The target is a STAS domain-containing protein from Magnetospirillum.

Target sequence: MQYKVQNDGNIALVVLEGQLDFSANDTFEKLLDTLKSSKPAKLVFDLSGLTTIDSVGLGLLYIASEDLQGVPVVLRNPQGYVARLLDLTDASKMFQIERM

Starting nanobody binder, numbered sequentially rather than by an antibody scheme: QVQLVESGGGLVQAGDSLRLSCAASGRTETLSAMGWFRQAPGKERERVASIFVDGLWIDYADSVKGRFTISRDNAKRTLYLQMNTLKPEDTAVYYCAALAPDGALYWGQGTQVTVSS

Co-folded model of the target and the binder:
Amino acid sequence: MQYKVQNDGNIALVVLEGQLDFSANDTFEKLLDTLKSSKPAKLVFDLSGLTTIDSVGLGLLYIASEDLQGVPVVLRNPQGYVARLLDLTDASKMFQIERM
Amino acid sequence: QVQLVESGGGLVQAGDSLRLSCAASGRTETLSAMGWFRQAPGKERERVASIFVDGLWIDYADSVKGRFTISRDNAKRTLYLQMNTLKPEDTAVYYCAALAPDGALYWGQGTQVTVSS
Repeated sequence: MQYKVQNDGNIALVVLEGQLDFSANDTFEKLLDTLKSSKPAKLVFDLSGLTTIDSVGLGLLYIASEDLQGVPVVLRNPQGYVARLLDLTDASKMFQIERM
Repeated sequence: QVQLVESGGGLVQAGDSLRLSCAASGRTETLSAMGWFRQAPGKERERVASIFVDGLWIDYADSVKGRFTISRDNAKRTLYLQMNTLKPEDTAVYYCAALAPDGALYWGQGTQVTVSS
């Protein structure tokens, strides 16, 4: 998994690419440390480049929402398999999902 | 191709229990996640419970939390829904669904559950 953080005022836009699974754990923890330090008012994960997500990956997104209490977390533009997995697991219960 | 066949539905009284089964056949080794959905007459289909096939992520609709338990027997390739303390509002056709890694979503034919007061 690779990521890029693009700050737009108080909004942290995180562009994710590749596979959000167990192999991403260390990389995602570094990402969370960066996000906690910047204290954004809103966090957006752009999922358009994400090809797969598994139970660990979904758990990592949940940890992000817990660690940044009070910060809205938006999942943007999931594609193909990732979009269907999020629908099957009812991720909109925990995250706002945007499609543009 | 994957085929899903639900069973275990029926007519029961409020407070009773039922266990639904969903037998999966075909190319099931690549399934990633499965779930139970239900549709009552005149209502939209709603998710009841979902599980990753590795068993590490399980989620329930609020209306069934504490009463229903989803589980999977990987050796039998069977998904279960244990439904305890059934209520008349649980009356619906229950569907099994499965997601393959290629993004294909498979559905069963459904099994009727009717809970009388």

All structures and outcomes here are computed predictions, not measurements.

## Mutant 1: A33L

The binder's Ala33 lies in CDR1, with no reliable contacts because the starting design has no confidently modelled pose. Is A33L likely to strengthen binding?

Result: Yes, the predicted gain is large. Leu33 rests against the target's helical Leu85, Leu88 and Thr89, probably covering a hydrophobic patch that alanine cannot reach. This mutant becomes the baseline, the design on which further edits are made.

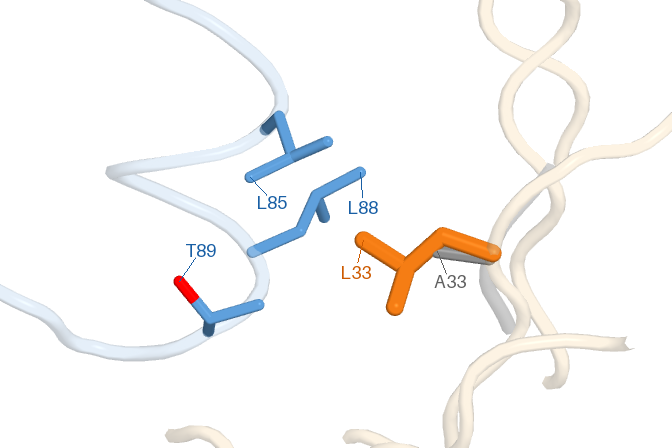
A33L beside target Leu85, Leu88 and Thr89, with the old side chain gray, the new one orange and target residues blue. Each close-up shows one of several predicted models, with close polar atoms joined by dashes; only those that persist from model to model count as bonds in the text.

## Mutant 2: F52L

The binder's Phe52, in CDR2, lies against target Asp54, Ser55, Leu58 and Leu85. What does F52L do to binding?

Result: It is predicted to impair binding severely, and the pose becomes uncertain. Leucine is hydrophobic too, but may lack the broad, flat face needed to span these residues. Phe52 stays.

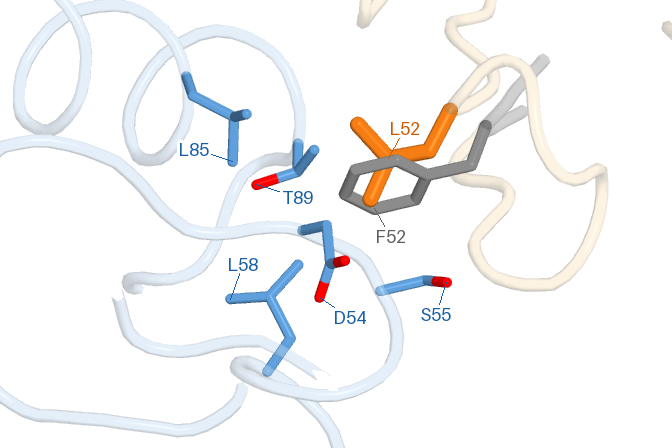
F52L with target Asp54, Ser55, Leu58, Leu85 and Thr89.

## Mutant 3: L99M

In CDR3, the binder's Leu99 nestles among target Tyr81, Arg84, Leu85 and Leu88. Is the L99M variant a weaker or stronger partner?

Result: Much weaker, by prediction. Methionine reaches the same residues, but the binder's Phe52 loses target Leu58. A flexible, unbranched chain may seat the binder less well, so Leu99 stays.

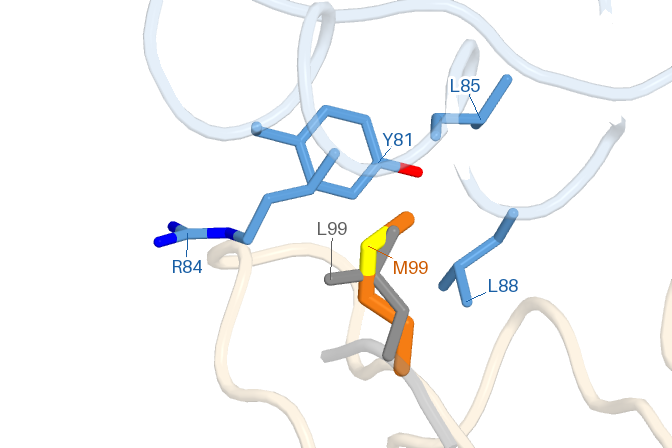
L99M with target Tyr81, Arg84, Leu85 and Leu88.

## Mutant 4: L56N+A104S

The binder's Leu56 (CDR2) only grazes target Ser55, and its Ala104 (CDR3) only grazes target Arg84. Could L56N+A104S boost affinity?

Result: Yes, predicted affinity rises. Asn56 still brushes Ser55, while Ser104 makes no consistent contact. Polar groups may suit these peripheral positions, but the contacts do not explain the gain, and neither edit can be credited alone. Both enter the baseline.

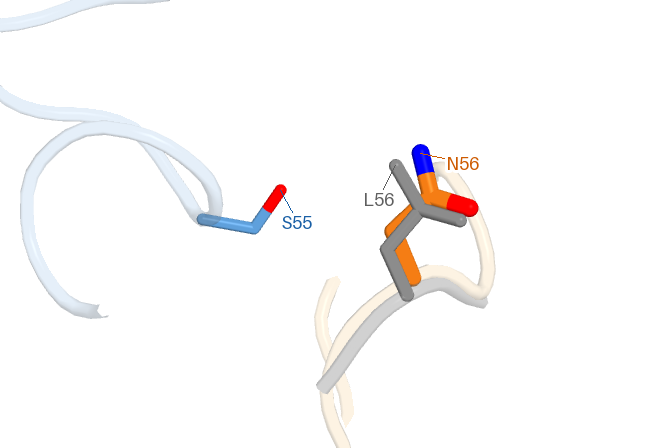
The L56N edit beside target Ser55.

## Mutant 5: G103T

The binder's Gly103, in CDR3, hydrogen-bonds through its backbone to target Arg84. Does G103T improve recognition of the target?

Result: No, predicted recognition worsens. Thr103 keeps that bond, adds one to the target's Tyr81 backbone and touches Gly80, Tyr81 and Arg84, while the binder's Leu105 also reaches Arg84. These gains do not explain the decline; threonine's branching may strain the loop. Gly103 stays.

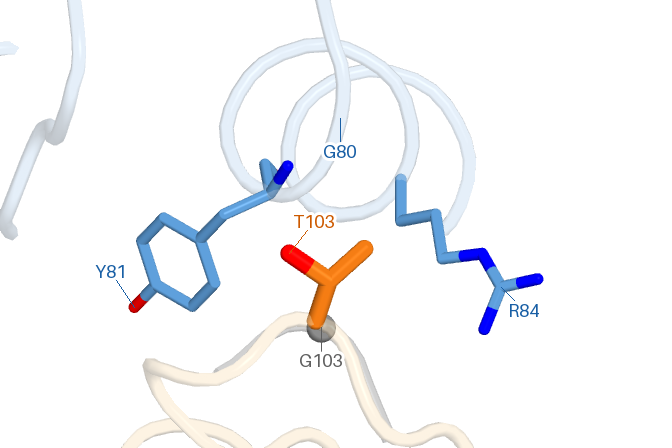
G103T with target Gly80, Tyr81 and Arg84.

## Mutant 6: F52Y+D59L

In CDR2, the binder's Phe52 contacts target Asp54, Ser55, Leu58 and Leu85, and its Asp59 forms a salt bridge with target Lys93. Is F52Y+D59L likely to strengthen binding?

Result: No, predicted binding falls sharply, and no reliable pose remains. Leucine cannot form the salt bridge, and tyrosine brings a hydroxyl to a partly hydrophobic site, but this mutant cannot separate the two effects. Neither edit is kept.

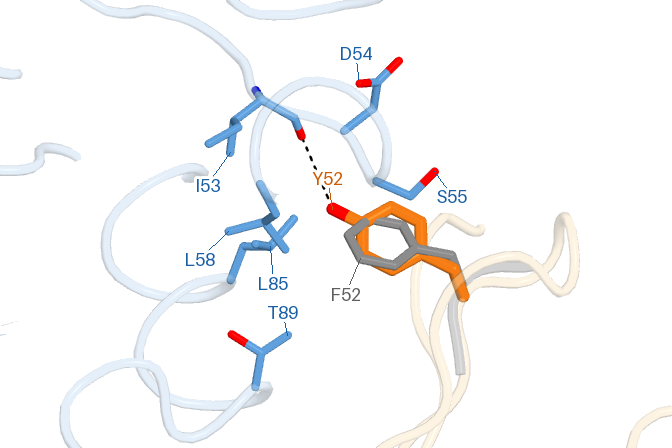
The F52Y edit with target Ile53, Asp54, Ser55, Leu58, Leu85 and Thr89.

## Mutant 7: W57F

The binder's Trp57, in CDR2, leans on target Leu58 and Thr89. What does W57F do to binding?

Result: It greatly impairs modelled binding. Phe57 keeps target Leu58 but trades Thr89 for Ser55 and Tyr62. The smaller ring probably cannot cover the surface as tryptophan does. Trp57 stays.

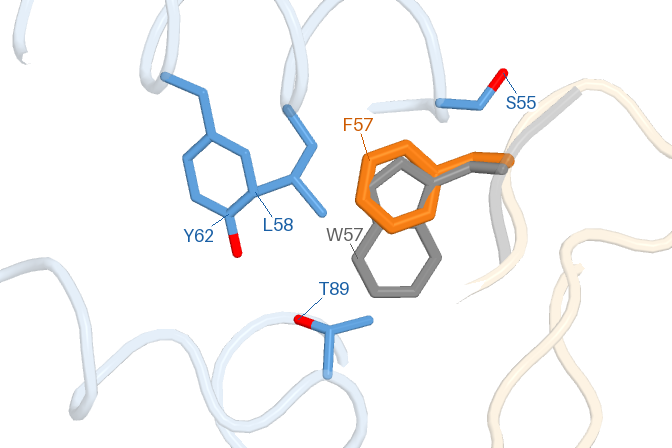
W57F with target Ser55, Leu58, Tyr62 and Thr89.

## Mutant 8: L33M

The binder's Leu33 sits against target Leu85, Leu88 and Thr89. Is the L33M variant a weaker or stronger partner?

Result: Weaker, the prediction suggests. Met33 holds Leu88 and Thr89 but loses Leu85, so leucine's branched shape seems to fit this patch better. Leu33 stays.

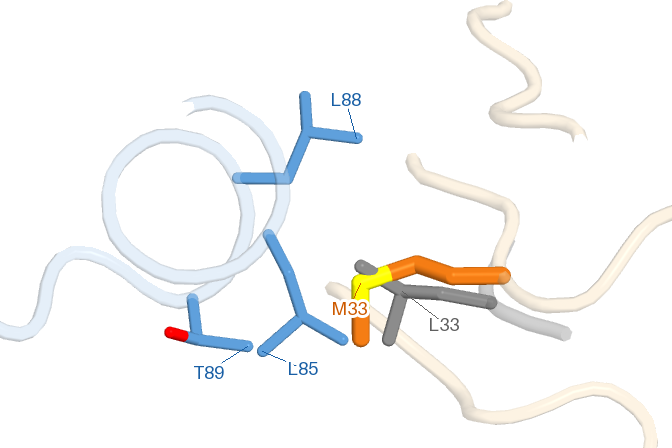
L33M with target Leu85, Leu88 and Thr89.

## Mutant 9: S32I

The binder's Ser32, in CDR1, hydrogen-bonds to target Tyr81. Could S32I boost affinity?

Result: No, it is expected to reduce affinity. Ile32 has no hydroxyl and only skims Tyr81, apparently giving up the bond with little in return. Ser32 stays.

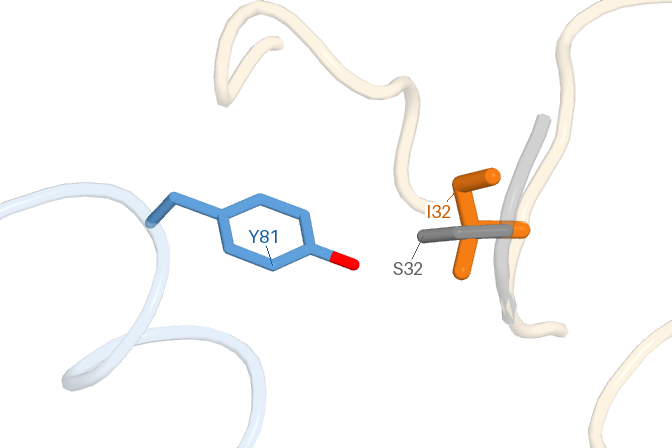
S32I beside target Tyr81.

## Mutant 10: F52Y

The binder's Phe52 spans target Asp54, Ser55, Leu58 and Leu85. Does F52Y alone improve recognition?

Result: No, predicted recognition is far worse. Tyr52 loses target Leu58, and the binder's Asp54 loses its hydrogen bond to target Ser55, although the binder's Trp57 now touches that serine. The hydroxyl probably displaces the loop, doing harm even with the binder's Asp59 intact. Phe52 stays.

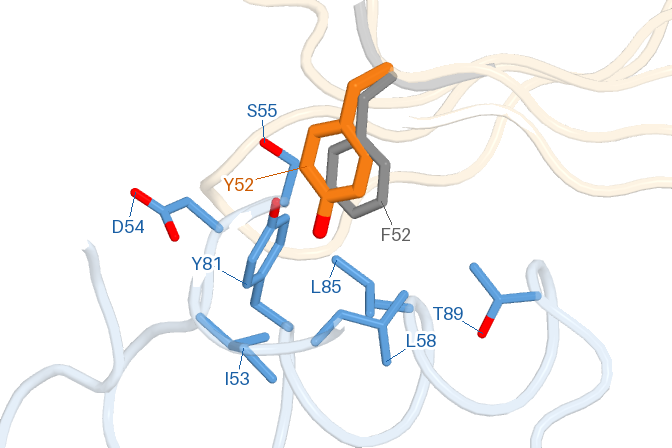
F52Y with target Ile53, Asp54, Ser55, Leu58, Tyr81, Leu85 and Thr89.

## Mutant 11: D59E

The binder's Asp59 pairs with the positive charge of target Lys93. Is D59E likely to strengthen binding?

Result: No, it is predicted to weaken binding greatly. Glu59 loses the salt bridge and just brushes target Thr89 and Met94, while the binder's Asp62 takes over Lys93. The binder's Phe52 gains target Thr89, and its Trp57 trades Thr89 for Gly59. The longer acid seems to shift CDR2 despite its unchanged charge. Asp59 stays.

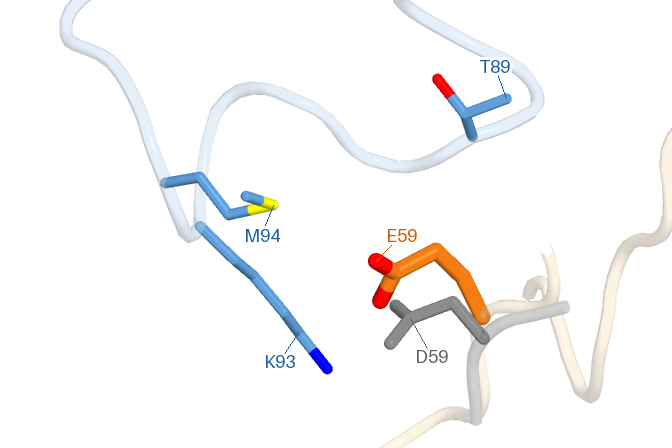
D59E with target Thr89, Lys93 and Met94.

## Mutant 12: F52W

The ring of the binder's Phe52 meets target Asp54, Ser55, Leu58 and Leu85. What does F52W do to binding?

Result: It sharply impairs computed binding. As with tyrosine, the contact with target Leu58 disappears, along with the bond from binder Asp54 to target Ser55. With smaller and larger replacements both faring poorly, the site appears closely matched to phenylalanine, which stays.

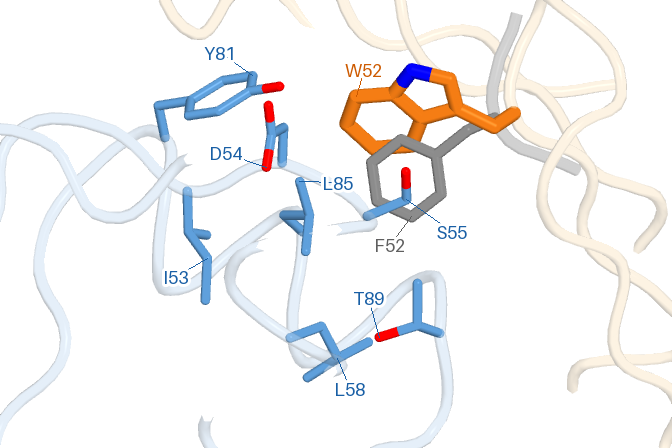
F52W with target Ile53, Asp54, Ser55, Leu58, Tyr81, Leu85 and Thr89.

## Mutant 13: P101W

The binder's Pro101, in CDR3, makes only glancing contact with target Tyr81. Is the P101W variant a weaker or stronger partner?

Result: Stronger, by prediction. Trp101 lies against both Tyr81 and the target's loop residue Asp54, its broad ring probably covering surface that proline leaves open. P101W joins the baseline.

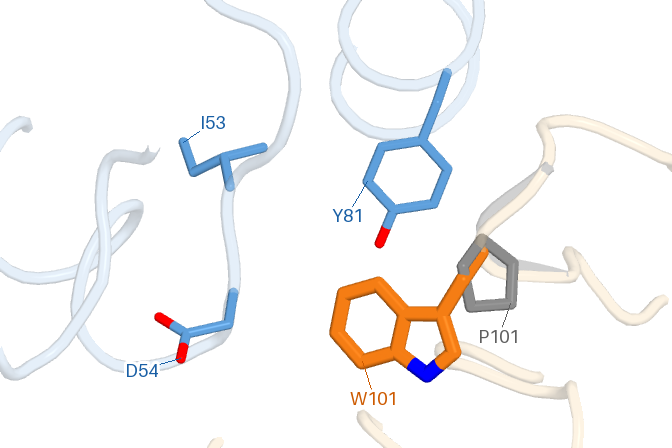
P101W with target Ile53, Asp54 and Tyr81.

## Mutant 14: S50T

The binder's Ser50, in CDR2, hydrogen-bonds to the backbone of target Leu88. Could S50T boost affinity?

Result: No, predicted affinity drops. Thr50 loses the bond and only grazes Leu88 and Thr89, though the binder's Arg47 gains a salt bridge with target Asp90. The added methyl may push the hydroxyl out of position. Ser50 stays.

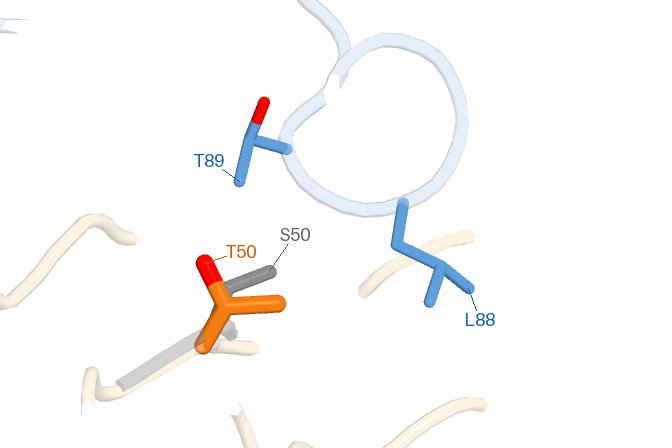
S50T with target Leu88 and Thr89.

## Mutant 15: S32G+N56R

The binder's Ser32 now both hydrogen-bonds to and rests on target Tyr81, while its Asn56 skims target Ser55. Does S32G+N56R improve recognition?

Result: No, modelled recognition worsens greatly. Gly32 loses the bond and hardly meets Tyr81, and Arg56 only brushes target Ser55 and Val56. The binder's Leu33 regains target Leu85, a contact absent from the current baseline. The lost bond plausibly contributes, as with S32I, but the edits' effects cannot be separated. Neither is kept.

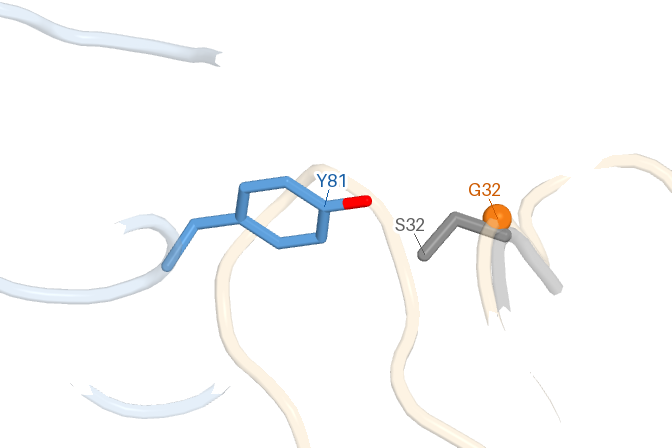
The S32G edit beside target Tyr81.

## Mutant 16: L99T

The binder's Leu99 fits among target Tyr81, Arg84, Leu85 and Leu88. Is L99T likely to strengthen binding?

Result: No, a large loss is predicted. Thr99 reaches only Tyr81 and Leu88. The binder's Asp54 also loses its bond to target Ser55, and its Trp101 loses target Asp54. Threonine is probably too short and polar; with the methionine result, this suggests that leucine's shape matters. Leu99 stays.

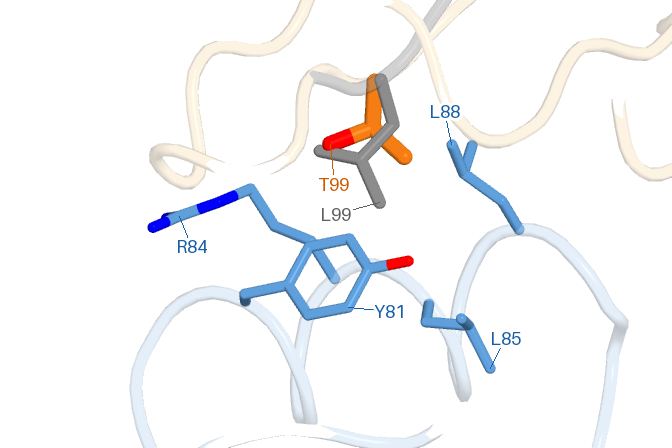
L99T with target Tyr81, Arg84, Leu85 and Leu88.

## Mutant 17: G103N

The backbone of the binder's Gly103 hydrogen-bonds to target Arg84. What does G103N do to binding?

Result: It leaves predicted binding about unchanged. Asn103 keeps the bond and touches target Tyr81, and the binder's Leu105 gains Arg84, but its Ser32 no longer rests on Tyr81. Asparagine may tolerate glycine-like backbone shapes better than threonine does. With no clear gain, Gly103 stays.

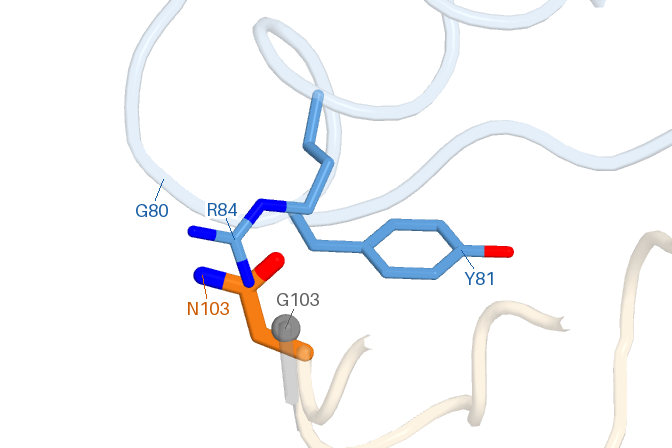
G103N with target Gly80, Tyr81 and Arg84.

## Mutant 18: W57L

In the current baseline, the binder's Trp57 rests on target Leu58. Is the W57L variant a weaker or stronger partner?

Result: Much weaker, the prediction indicates. Leu57 touches target Ser55, Leu58 and Tyr62, but the binder's Ser50 loses its bond to the Leu88 backbone. The binder's Arg47 gains a salt bridge with target Asp90, while its Asp59 bonds to the Asp90 backbone, bringing like charges close. As with phenylalanine, a smaller side chain seems to let CDR2 settle differently. Trp57 stays.

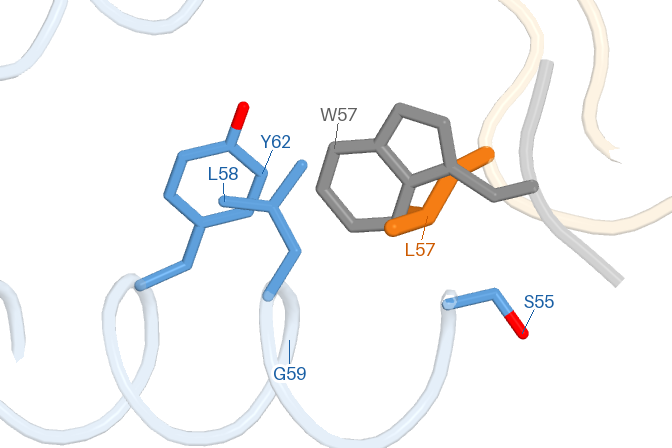
W57L with target Ser55, Leu58, Gly59 and Tyr62.

## What the target wants

The best design is mutant 13, carrying A33L+L56N+P101W+A104S. It has a confidently modelled interface and is predicted to bind far better than the start.

Final sequence: QVQLVESGGGLVQAGDSLRLSCAASGRTETLSLMGWFRQAPGKERERVASIFVDGNWIDYADSVKGRFTISRDNAKRTLYLQMNTLKPEDTAVYYCAALAWDGSLYWGQGTQVTVSS

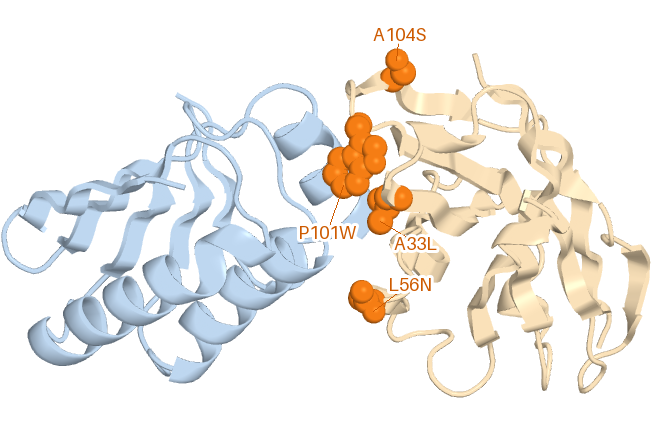
The final complex, with the target pale blue, the binder pale orange and side chains that differ from the start as orange spheres.

The predictions favor closely fitted hydrophobic side chains over the target's helical Leu58, Leu85 and Leu88. On the binder, that means leucine at 33 and 99, phenylalanine at 52 and tryptophan at 57, with Leu105 and framework Phe37 also meeting target Leu88. A broad ring at binder position 101 is favored against target Asp54 and Tyr81.

Around this core, they favor small hydrogen-bonding groups on the binder: Ser32 for target Tyr81, Ser50 for the Leu88 backbone, Asp54 for Ser55, and the backbone of glycine or asparagine at 103 for Arg84. Binder Asn56 and Ser104 are supported only as a pair. Aspartate is preferred at binder position 59, although its salt bridge to target Lys93 is not evident in the final model.

The predictions argue against resizing binder residue 52, shrinking 57, putting methionine at 33 or 99, removing the hydroxyl at 32, lengthening the acid at 59, and placing threonine at 50, 99 or 103. Similar chemistry or extra contacts do not reliably make up for a poorer fit.